# Reading an antibody interface on ribosomal protein bL21

The starting design was an antibody Fv, modelled against a patch of strands and loops on bL21, a protein of the bacterial large ribosomal subunit. The structures and binding effects described here were all predicted by computation, not measured.

Target sequence: MYAVAEIAGMQTQVSEGLRLRVPLLKGEAGAKVQFDKVLAIVDGADIRYGTPLLEGVSVEATIVLHGKGRKVICFKKKRRKGFVLKKGHRQNYTVLSVDKISA

Starting design: VH: QVQLVQSGGEVKKPGASVKVSCKASGYSFTDHFISWVRQAPGQGLEWMGWIYAKKDKTNYEQKFQGRVTMTTDTSTGTAYMELRSLTSDDTAVYYCARNAKFQDDPDGPEGMDVWGQGTTVTVSS VL: DIQLTQSPDSLAVSLGERATINCKSSQSLFNRKNDFNNLAWYQQKPGQPPKLLIYWASVRHSGVPDRFSGSGSGTDFTLTISSLQAEDVAVYYCQQYYSDPSTFGGGTKVDIK

Here is the predicted structure of the unmutated complex.
């Protein structure tokens, strides 16, 4: 069984016991968080879709840590030939541990 | 709650086989690796291998290759470890353990976050 | 195969004092795919299975008291018990899950002085 929930503005597939990286969330390591915006529950062949959200369904998780992703070099090719702009960018993330999906 | 409940202790003669069961409950059985670890009396922990039911894969420590078979029954959520051609050196407590899962498509098993109670296997003549 | 060497083999510490256990790996345990060190710490009390304390070298598992902390990177790792309690008398093992075969350290027995 897994749920599709909105986490940090993104549709995210989660299951109980999963640790995963998501976009940075507010909160300290060890804090409990709850996500009530659940779009779907998939349990084998049984699929429950929200319109757009399922009522009475939530995902409970714990913040494990926050981190910085690998530096990504962005190339901008604008205006003239031979011009290359290199820009370093790091995406901050949160690692969650999914405790329970209340369906 | 997540639980692993193992079969009872066994006494075997040299040359026999043993099959230990590990009944899992409280989680999606196929989504996690199950590792097997043994501990001889007064000794440390020894990794034997893992099974991953989702991909129908196993990996065994070379020492046990050819003597061990790990299987699952996904309908009951049960893992099995069979060790053949037993010697007195195989006298140990045998543990099953669930490996933690990181992301949906893991490269391999993570640390062992839930352990069975252990199954004592005694090999004596 | 990756060898893990724990030190000391045994340690006696007064109640409320700090216990420090070292684990040295023959190879780096840093996983470049996820930027974590694939090292765990376990506690094992007599007659009980091991219990996960720390994973990714430094992350406390759910329900583990704050006095347990892990540190280190690459090849050198440390488990610290900041204020030893009576219930902390146990054998402690490090484990690498960086590559198969997974391996354990030899264990460190912690007793009250």
């Amino acid at each position: 069984m897994y749920a599709v929930a909105e986490i940090a503005g993104m549709q995210t597939q989660v299951s109980e016991g999963l640790r995963l990286r998501v976009p940075l969330l507010k909160g300290e390591a060890g804090a409990k968080v709850q996500f009530d915006k659940v779009l779907a529950i998939v349990d084998g062949a049984d699929i429950r879709y929200g319109t757009p959200l399922l009522e009475g369904v939530s995902v409970e998780a714990t913040i494990v840590l926050h981190g910085k992703g690998r530096k990504v070099i962005c190339f901008k090719k604008k205006r003239r030939k031979g011009f290359v702009l290199k820009k370093g960018h790091r995406q901050n993330y949160t690692v969650l541990s999914v405790d329970k999906i209340s369906a | 709650q997540v639980q692993l409940v193992q079969s009872g202790g066994e006494v075997k003669k040299p040359g026999a086989s043993v099959k230990v069961s590990c009944k899992a409950s409280g989680y999606s059985f196929t989504d996690h690796f199950i590792s097997w670890v043994r501990q001889a009396p007064g000794q440390g922990l020894e990794w034997m291998g893992w099974i991953y039911a989702k991909k129908d894969k196993t990996n065994y420590e070379q020492k046990f290759q050819g003597r061990v078979t790990m299987t699952t029954d996904t309908s009951t959520g049960t893992a099995y470890m069979e060790l053949r051609s037993l010697t007195s050196d195989d006298t140990a407590v045998y543990y099953c353990a669930r490996n933690a899962k990181f992301q949906d498509d893991p490269d391999g098993p993570e640390g062992m976050d839930v352990w069975g109670q252990g199954t004592t296997v005694t090999v004596s003549s | 195969d990756i060898q893990l060497t724990q030190s000391p083999d045994s340690l006696a510490v007064s109640l409320g004092e700090r216990a420090t256990i070292n684990c040295k790996s023959s190879q780096s345990l840093f996983n470049r795919k996820n930027d974590f060190n694939n090292l765990a710490w376990y506690q094992q009390k007599p007659g009980q299975p091991p219990k996960l304390l720390i994973y990714w070298a430094s992350v406390r598992h759910s329900g583990v008291p704050d006095r347990f902390s892990g540190s280190g990177s690459g090849t050198d790792f440390t488990l610290t018990i900041s204020s030893l309690q009576a219930e902390d008398v146990a054998v402690y093992y490090c484990q690498q899950y960086y590559s198969d075969p997974s391996t354990f350290g030899g264990g460190t027995k912690v007793d009250i002085k």

Heavy-chain residues carry the prefix H:, light-chain residues carry L:, and unprefixed residues belong to the target. Numbering runs sequentially along each chain and follows no antibody scheme.

CDR-H3 lay along a target strand. H:Lys101 rested on Leu18, H:Phe102 on Arg19, Leu20 and Arg21, and H:Gln103 on Leu20. The backbones of H:Lys101 and H:Gln103 hydrogen-bonded to that of Arg19.

In CDR-L1, the backbones of L:Arg32 and L:Asn34 bonded to Arg70 and Arg21, respectively, and L:Phe36 touched Leu65. Framework residue L:Tyr55 leaned on Arg19. In CDR-L2, L:Trp56 covered Leu65 and Val95, while L:Val59 met Val64.

Each step mutated the reference, meaning the best design up to that point, and was compared with it.

## 1. L:Asn34Tyr

This mutation put a large aromatic ring in CDR-L1, where the asparagine's backbone had bonded to Arg21. The predicted effect was negative, and the reference stayed. The variant could not be placed confidently on the target, so its contacts were unknown. The ring may have been too bulky for this part of the loop.

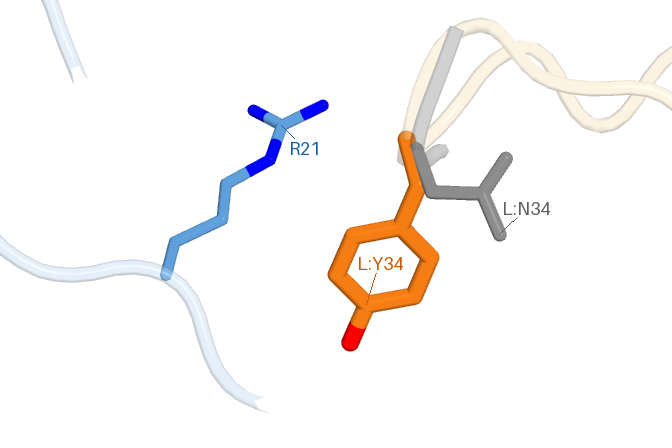
L:Asn34Tyr beside target Arg21, with the old side chain in gray, the new one in orange and the target in blue. These views use one predicted model apiece and draw its polar contacts as dashes; the text counts only contacts that most of the models share.

## 2. H:Phe102Val

In CDR-H3, valine replaced the ring that lay across Arg19, Leu20 and Arg21. The variant scored far below the reference and was dropped. No reliable binding arrangement emerged. A short, branched side chain probably could not cover the surface that the broad ring had reached.

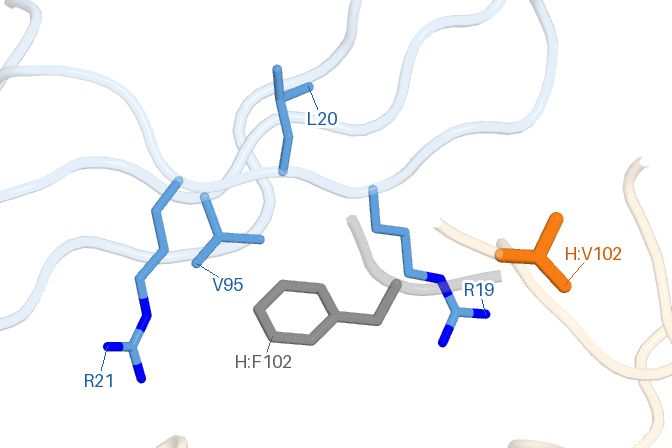
H:Phe102Val overlaid on the reference pose, with target Arg19, Leu20, Arg21 and Val95.

## 3. H:Glu110Gln

Here a CDR-H3 glutamate with no lasting target contact lost its charge while keeping nearly the same shape. The mutation was computed to be strongly unfavorable and was discarded. The model of the complex became uncertain, which the original contacts did not explain. Perhaps the acid had offered a longer-range attraction to nearby Arg19, or had helped shape the loop.

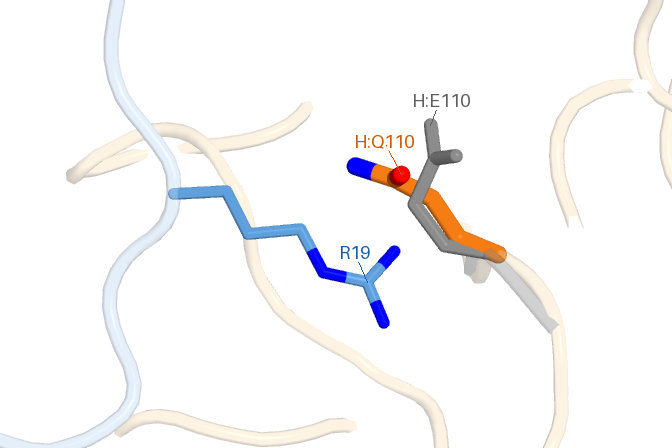
H:Glu110Gln overlaid on the reference pose, near target Arg19.

## 4. H:His32Asn and H:Phe102Glu

The CDR-H1 histidine had only grazed Gly17, whereas the phenylalanine had covered Arg19 through Arg21. With both replaced, predicted affinity was much lower, and neither mutation was kept. The variant found no dependable position on the target. Losing the phenylalanine ring was a plausible cause, given step 2, but the effects of the paired mutations could not be separated.

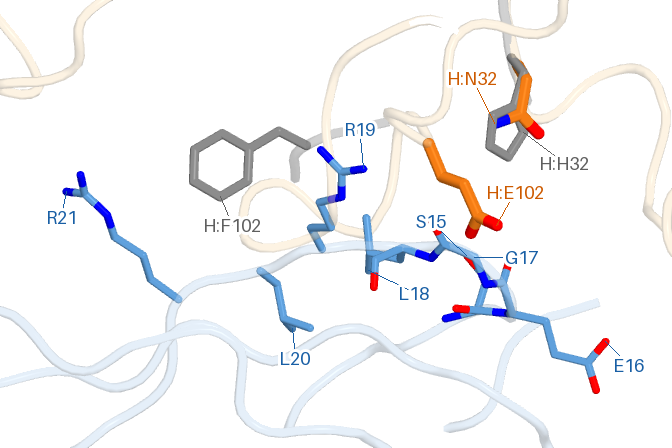
H:Phe102Glu and H:His32Asn overlaid on the reference pose, with target Ser15 through Arg21.

## 5. H:Lys101Glu

This mutation reversed the charge of a CDR-H3 residue that rested on Leu18 and paired its backbone with that of Arg19. It was predicted to be severely damaging, leaving the reference in place. The binding geometry was unresolved. A carboxylate may have been unwelcome beside the hydrophobic Leu18, or repelled by target Glu16 nearby in the sequence.

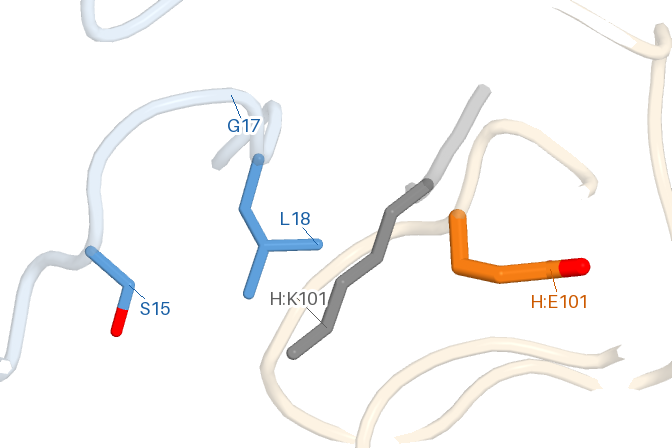
H:Lys101Glu with target Ser15, Gly17 and Leu18.

## 6. L:Asn34Thr

Threonine took the place of the CDR-L1 asparagine whose backbone bonded to Arg21. The predicted effect was positive, and this variant became the reference. The same backbone bond remained, so the contacts offered no explanation for the gain. A compact, branched side chain may have steadied the loop in a way the bulky tyrosine could not.

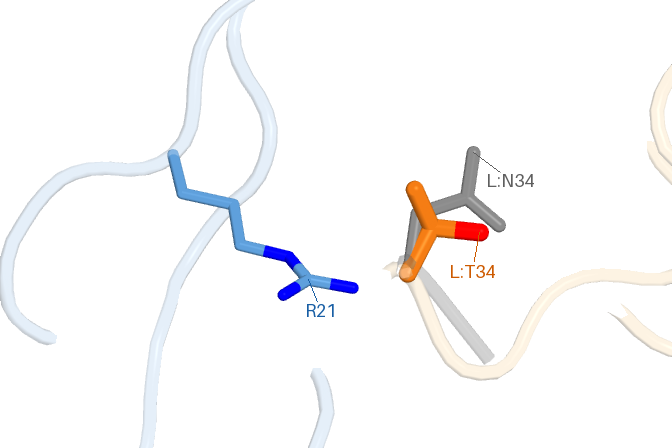
L:Asn34Thr beside target Arg21.

## 7. L:Tyr55Ile

The framework tyrosine that leaned on Arg19 became isoleucine, a hydrophobic residue without a ring. Predicted affinity fell sharply, and the tyrosine was retained. Isoleucine only brushed Arg19. An aromatic face can lie against an arginine's flat, charged end, and an aliphatic side chain was likely a poor substitute.

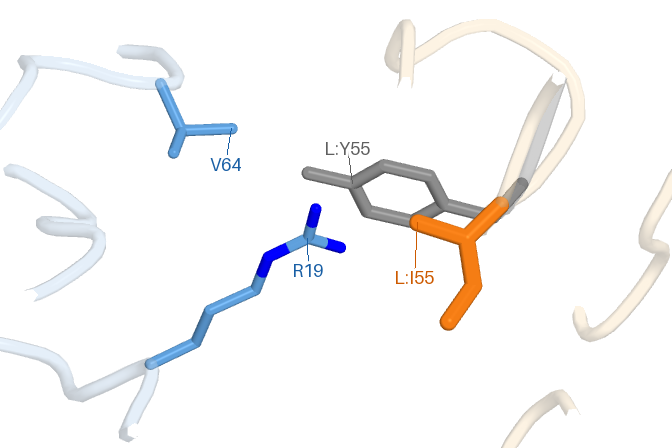
L:Tyr55Ile with target Arg19 and Val64.

## 8. L:Tyr55Ala

Alanine reduced the same side chain, with its contact to Arg19, to a methyl group. This variant scored far below the reference and was set aside. Its placement on the target was uncertain. Removing the ring presumably left Arg19 without support from this position.

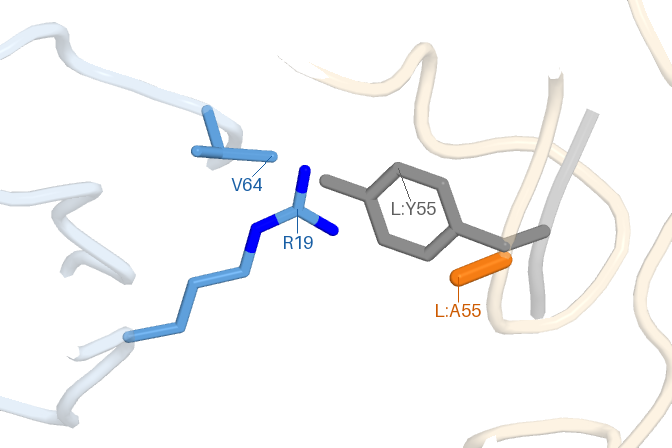
L:Tyr55Ala with target Arg19 and Val64.

## 9. H:Phe102Leu and L:Tyr55Gln

Both original rings touched Arg19, and the phenylalanine also reached Leu20 and Arg21. The pair of mutations was computed to be highly unfavorable, so the reference was unchanged. No trustworthy complex was obtained. The result fitted a need for aromatic surfaces around Arg19, though it did not show how much each mutation cost.

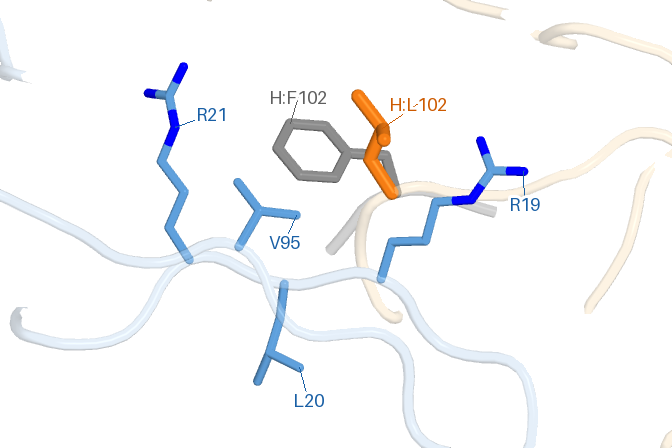
H:Phe102Leu overlaid on the reference pose, with target Arg19, Leu20, Arg21 and Val95.

## 10. H:Gly111Glu

An acidic side chain was added at a CDR-H3 glycine that had made no consistent contact with the target. The mutation was predicted to be strongly advantageous and was carried into the reference.

The new glutamate formed a salt bridge with Arg19, and so did its neighbor H:Glu110. L:Trp56 also came to rest against Arg19, while L:Asp35 gained a salt bridge to Arg70. The added charge probably complemented Arg19 directly, and replacing a flexible glycine may have helped the wider interface settle.

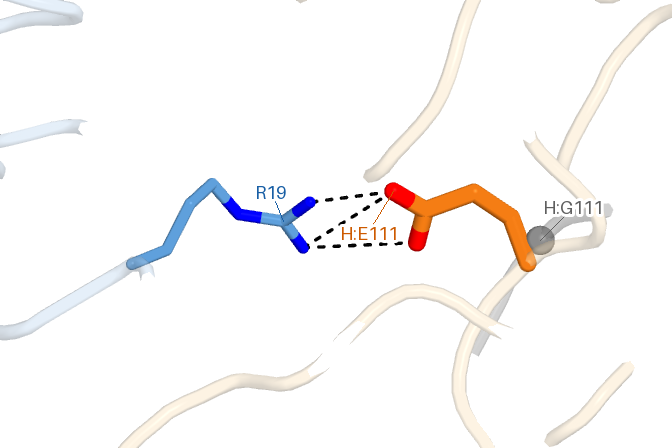
H:Gly111Glu with target Arg19.

## 11. H:Asp31Asn and H:Asp113Glu

The CDR-H1 aspartate had lightly touched Ser15, and the CDR-H3 aspartate had no stable target contact. Together the mutations were predicted to be tolerated, scoring about level with the reference, and they were not adopted. The asparagine still skimmed Ser15, and the glutamate remained unengaged. Conservative changes at such peripheral positions apparently mattered little.

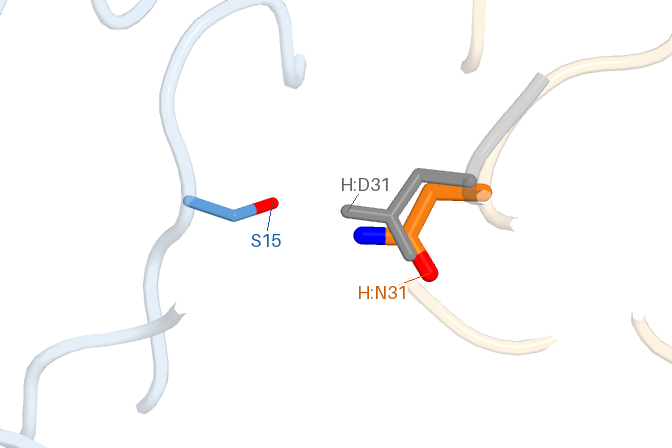
H:Asp31Asn beside target Ser15.

## 12. L:Tyr55Glu

This mutation exchanged the ring lying against Arg19 for a negative charge. The predicted effect was large and negative, and the reference stood.

The glutamate did form a salt bridge with Arg19, but H:Glu110 lost its own, and the backbone bond from L:Thr34 to Arg21 disappeared. New packing of H:Asp31 and H:His32 on Leu18, and of H:Phe102 on Val95, did not compensate. The acid may have competed with H:Glu110 for the arginine. More simply, like the other replacements here, it lacked the ring that this position seemed to need.

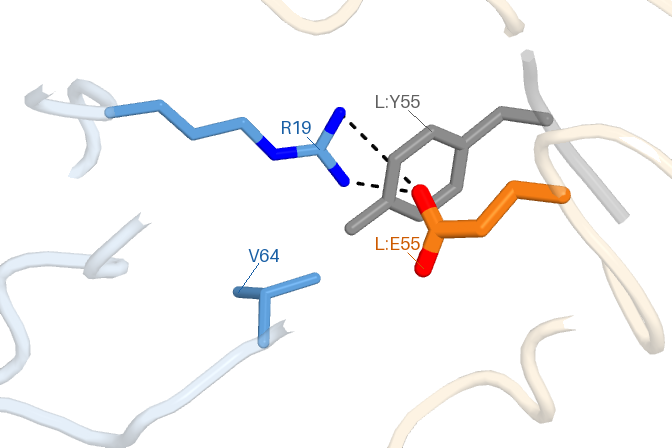
L:Tyr55Glu with target Arg19 and Val64.

## 13. H:Lys101Val

A small hydrophobic residue replaced the lysine that touched Leu18 and made a backbone bond with Arg19. Predicted affinity was essentially unchanged, and the lysine stayed. Valine gave up the Leu18 contact but preserved the backbone bond. This suggested that the positive charge was dispensable and that the trouble in step 5 came from introducing an acid, although that step had used an earlier reference.

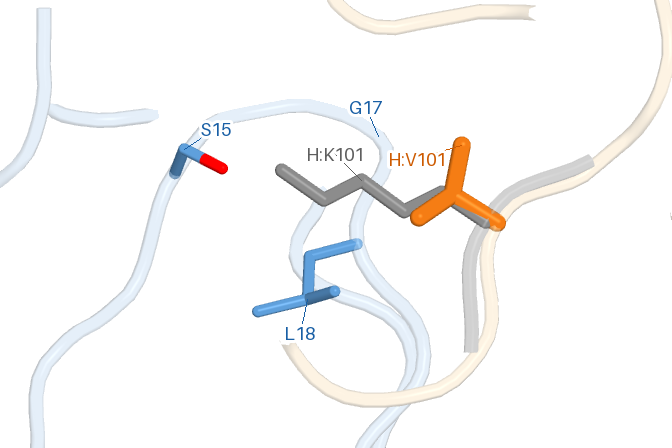
H:Lys101Val with target Ser15, Gly17 and Leu18.

## 14. H:Phe33His and H:Gln103Lys

The CDR-H1 phenylalanine had no persistent target contact. The CDR-H3 glutamine lay on Leu20 and bonded to Arg19 backbone to backbone. The double mutant scored above the reference and replaced it.

The histidine likewise made no steady contact. The lysine kept the glutamine's interactions, added packing against Leu18 and hydrogen-bonded to the backbone of Gln13. Its long hydrocarbon stem and terminal amine seemed suited to crossing the leucines toward a polar partner. Neither mutation was tested alone, however, so the gain belonged to the pair.

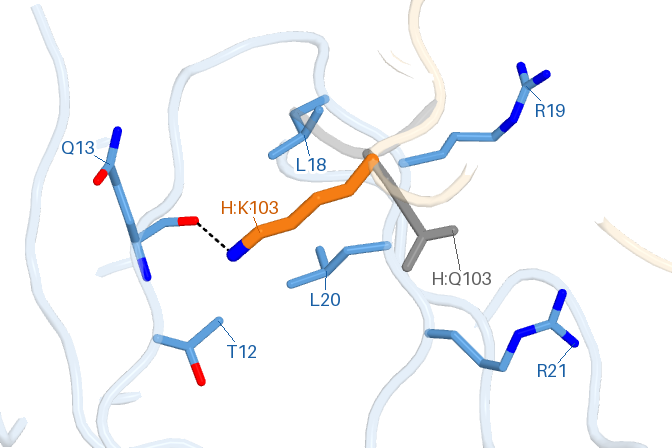
H:Gln103Lys with target Thr12, Gln13, Leu18, Arg19, Leu20 and Arg21.

## 15. H:Asp31Gly and H:Phe102Leu

In the current reference, the aspartate grazed Met1 and Ser15, while the phenylalanine covered Arg19 and Leu20. Replacing both was computed to be very unfavorable, and the variant was not kept.

Glycine held no target contact, and leucine retained only Arg19. The salt bridges from H:Asp104 to Arg21 and from H:Glu110 to Arg19 were lost, although H:Lys103 newly touched Thr12 and L:Phe36 reached Arg21. Loss of the ring may have unsettled CDR-H3, but the glycine could also have contributed.

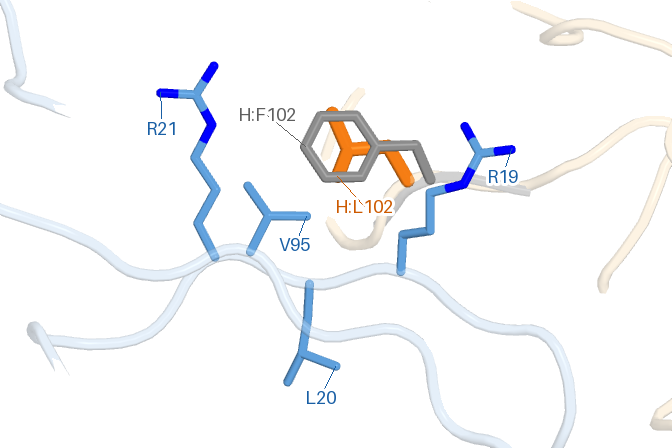
H:Phe102Leu with target Arg19, Leu20, Arg21 and Val95.

## What this target asked of a binder

The best design came from step 14 and carried L:Asn34Thr, H:Gly111Glu, H:Phe33His and H:Gln103Lys. It had a confidently modelled interface and scored far above the starting design.

Final design: VH: QVQLVQSGGEVKKPGASVKVSCKASGYSFTDHHISWVRQAPGQGLEWMGWIYAKKDKTNYEQKFQGRVTMTTDTSTGTAYMELRSLTSDDTAVYYCARNAKFKDDPDGPEEMDVWGQGTTVTVSS VL: DIQLTQSPDSLAVSLGERATINCKSSQSLFNRKTDFNNLAWYQQKPGQPPKLLIYWASVRHSGVPDRFSGSGSGTDFTLTISSLQAEDVAVYYCQQYYSDPSTFGGGTKVDIK

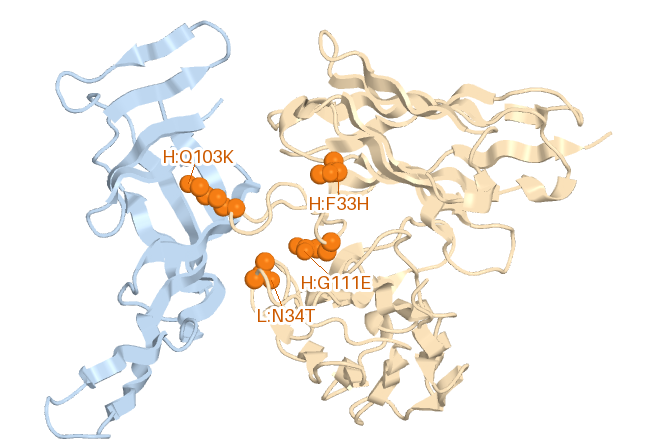
The final complex, with the target in pale blue, the binder in pale orange and the side chains that differ from the start as orange spheres.

The predictions favored a binder built around Arg19. That residue paired with the backbone at H:101 and H:103, met aromatic rings at H:102, L:55 and L:56, and formed salt bridges with glutamates at H:110 and H:111.

Around this center, the predictions preferred compact threonine at L:34 and accepted either lysine or valine at H:101. Lysine at H:103, lying across Leu18 and Leu20, was favored in combination with H:His33. The final model also placed H:Asp104 against Arg21, L:Asp35 against Arg70, and the rings of L:Phe36 and L:Trp56 over Leu65 and Val95, though those binder positions were never mutated.

The predictions argued against removing the ring at H:102 or L:55, neutralizing H:Glu110, putting an acid at H:101, or adding a bulky ring at L:34. They favored negative charge near Arg19 when it was added alongside the aromatic packing and left those rings in place.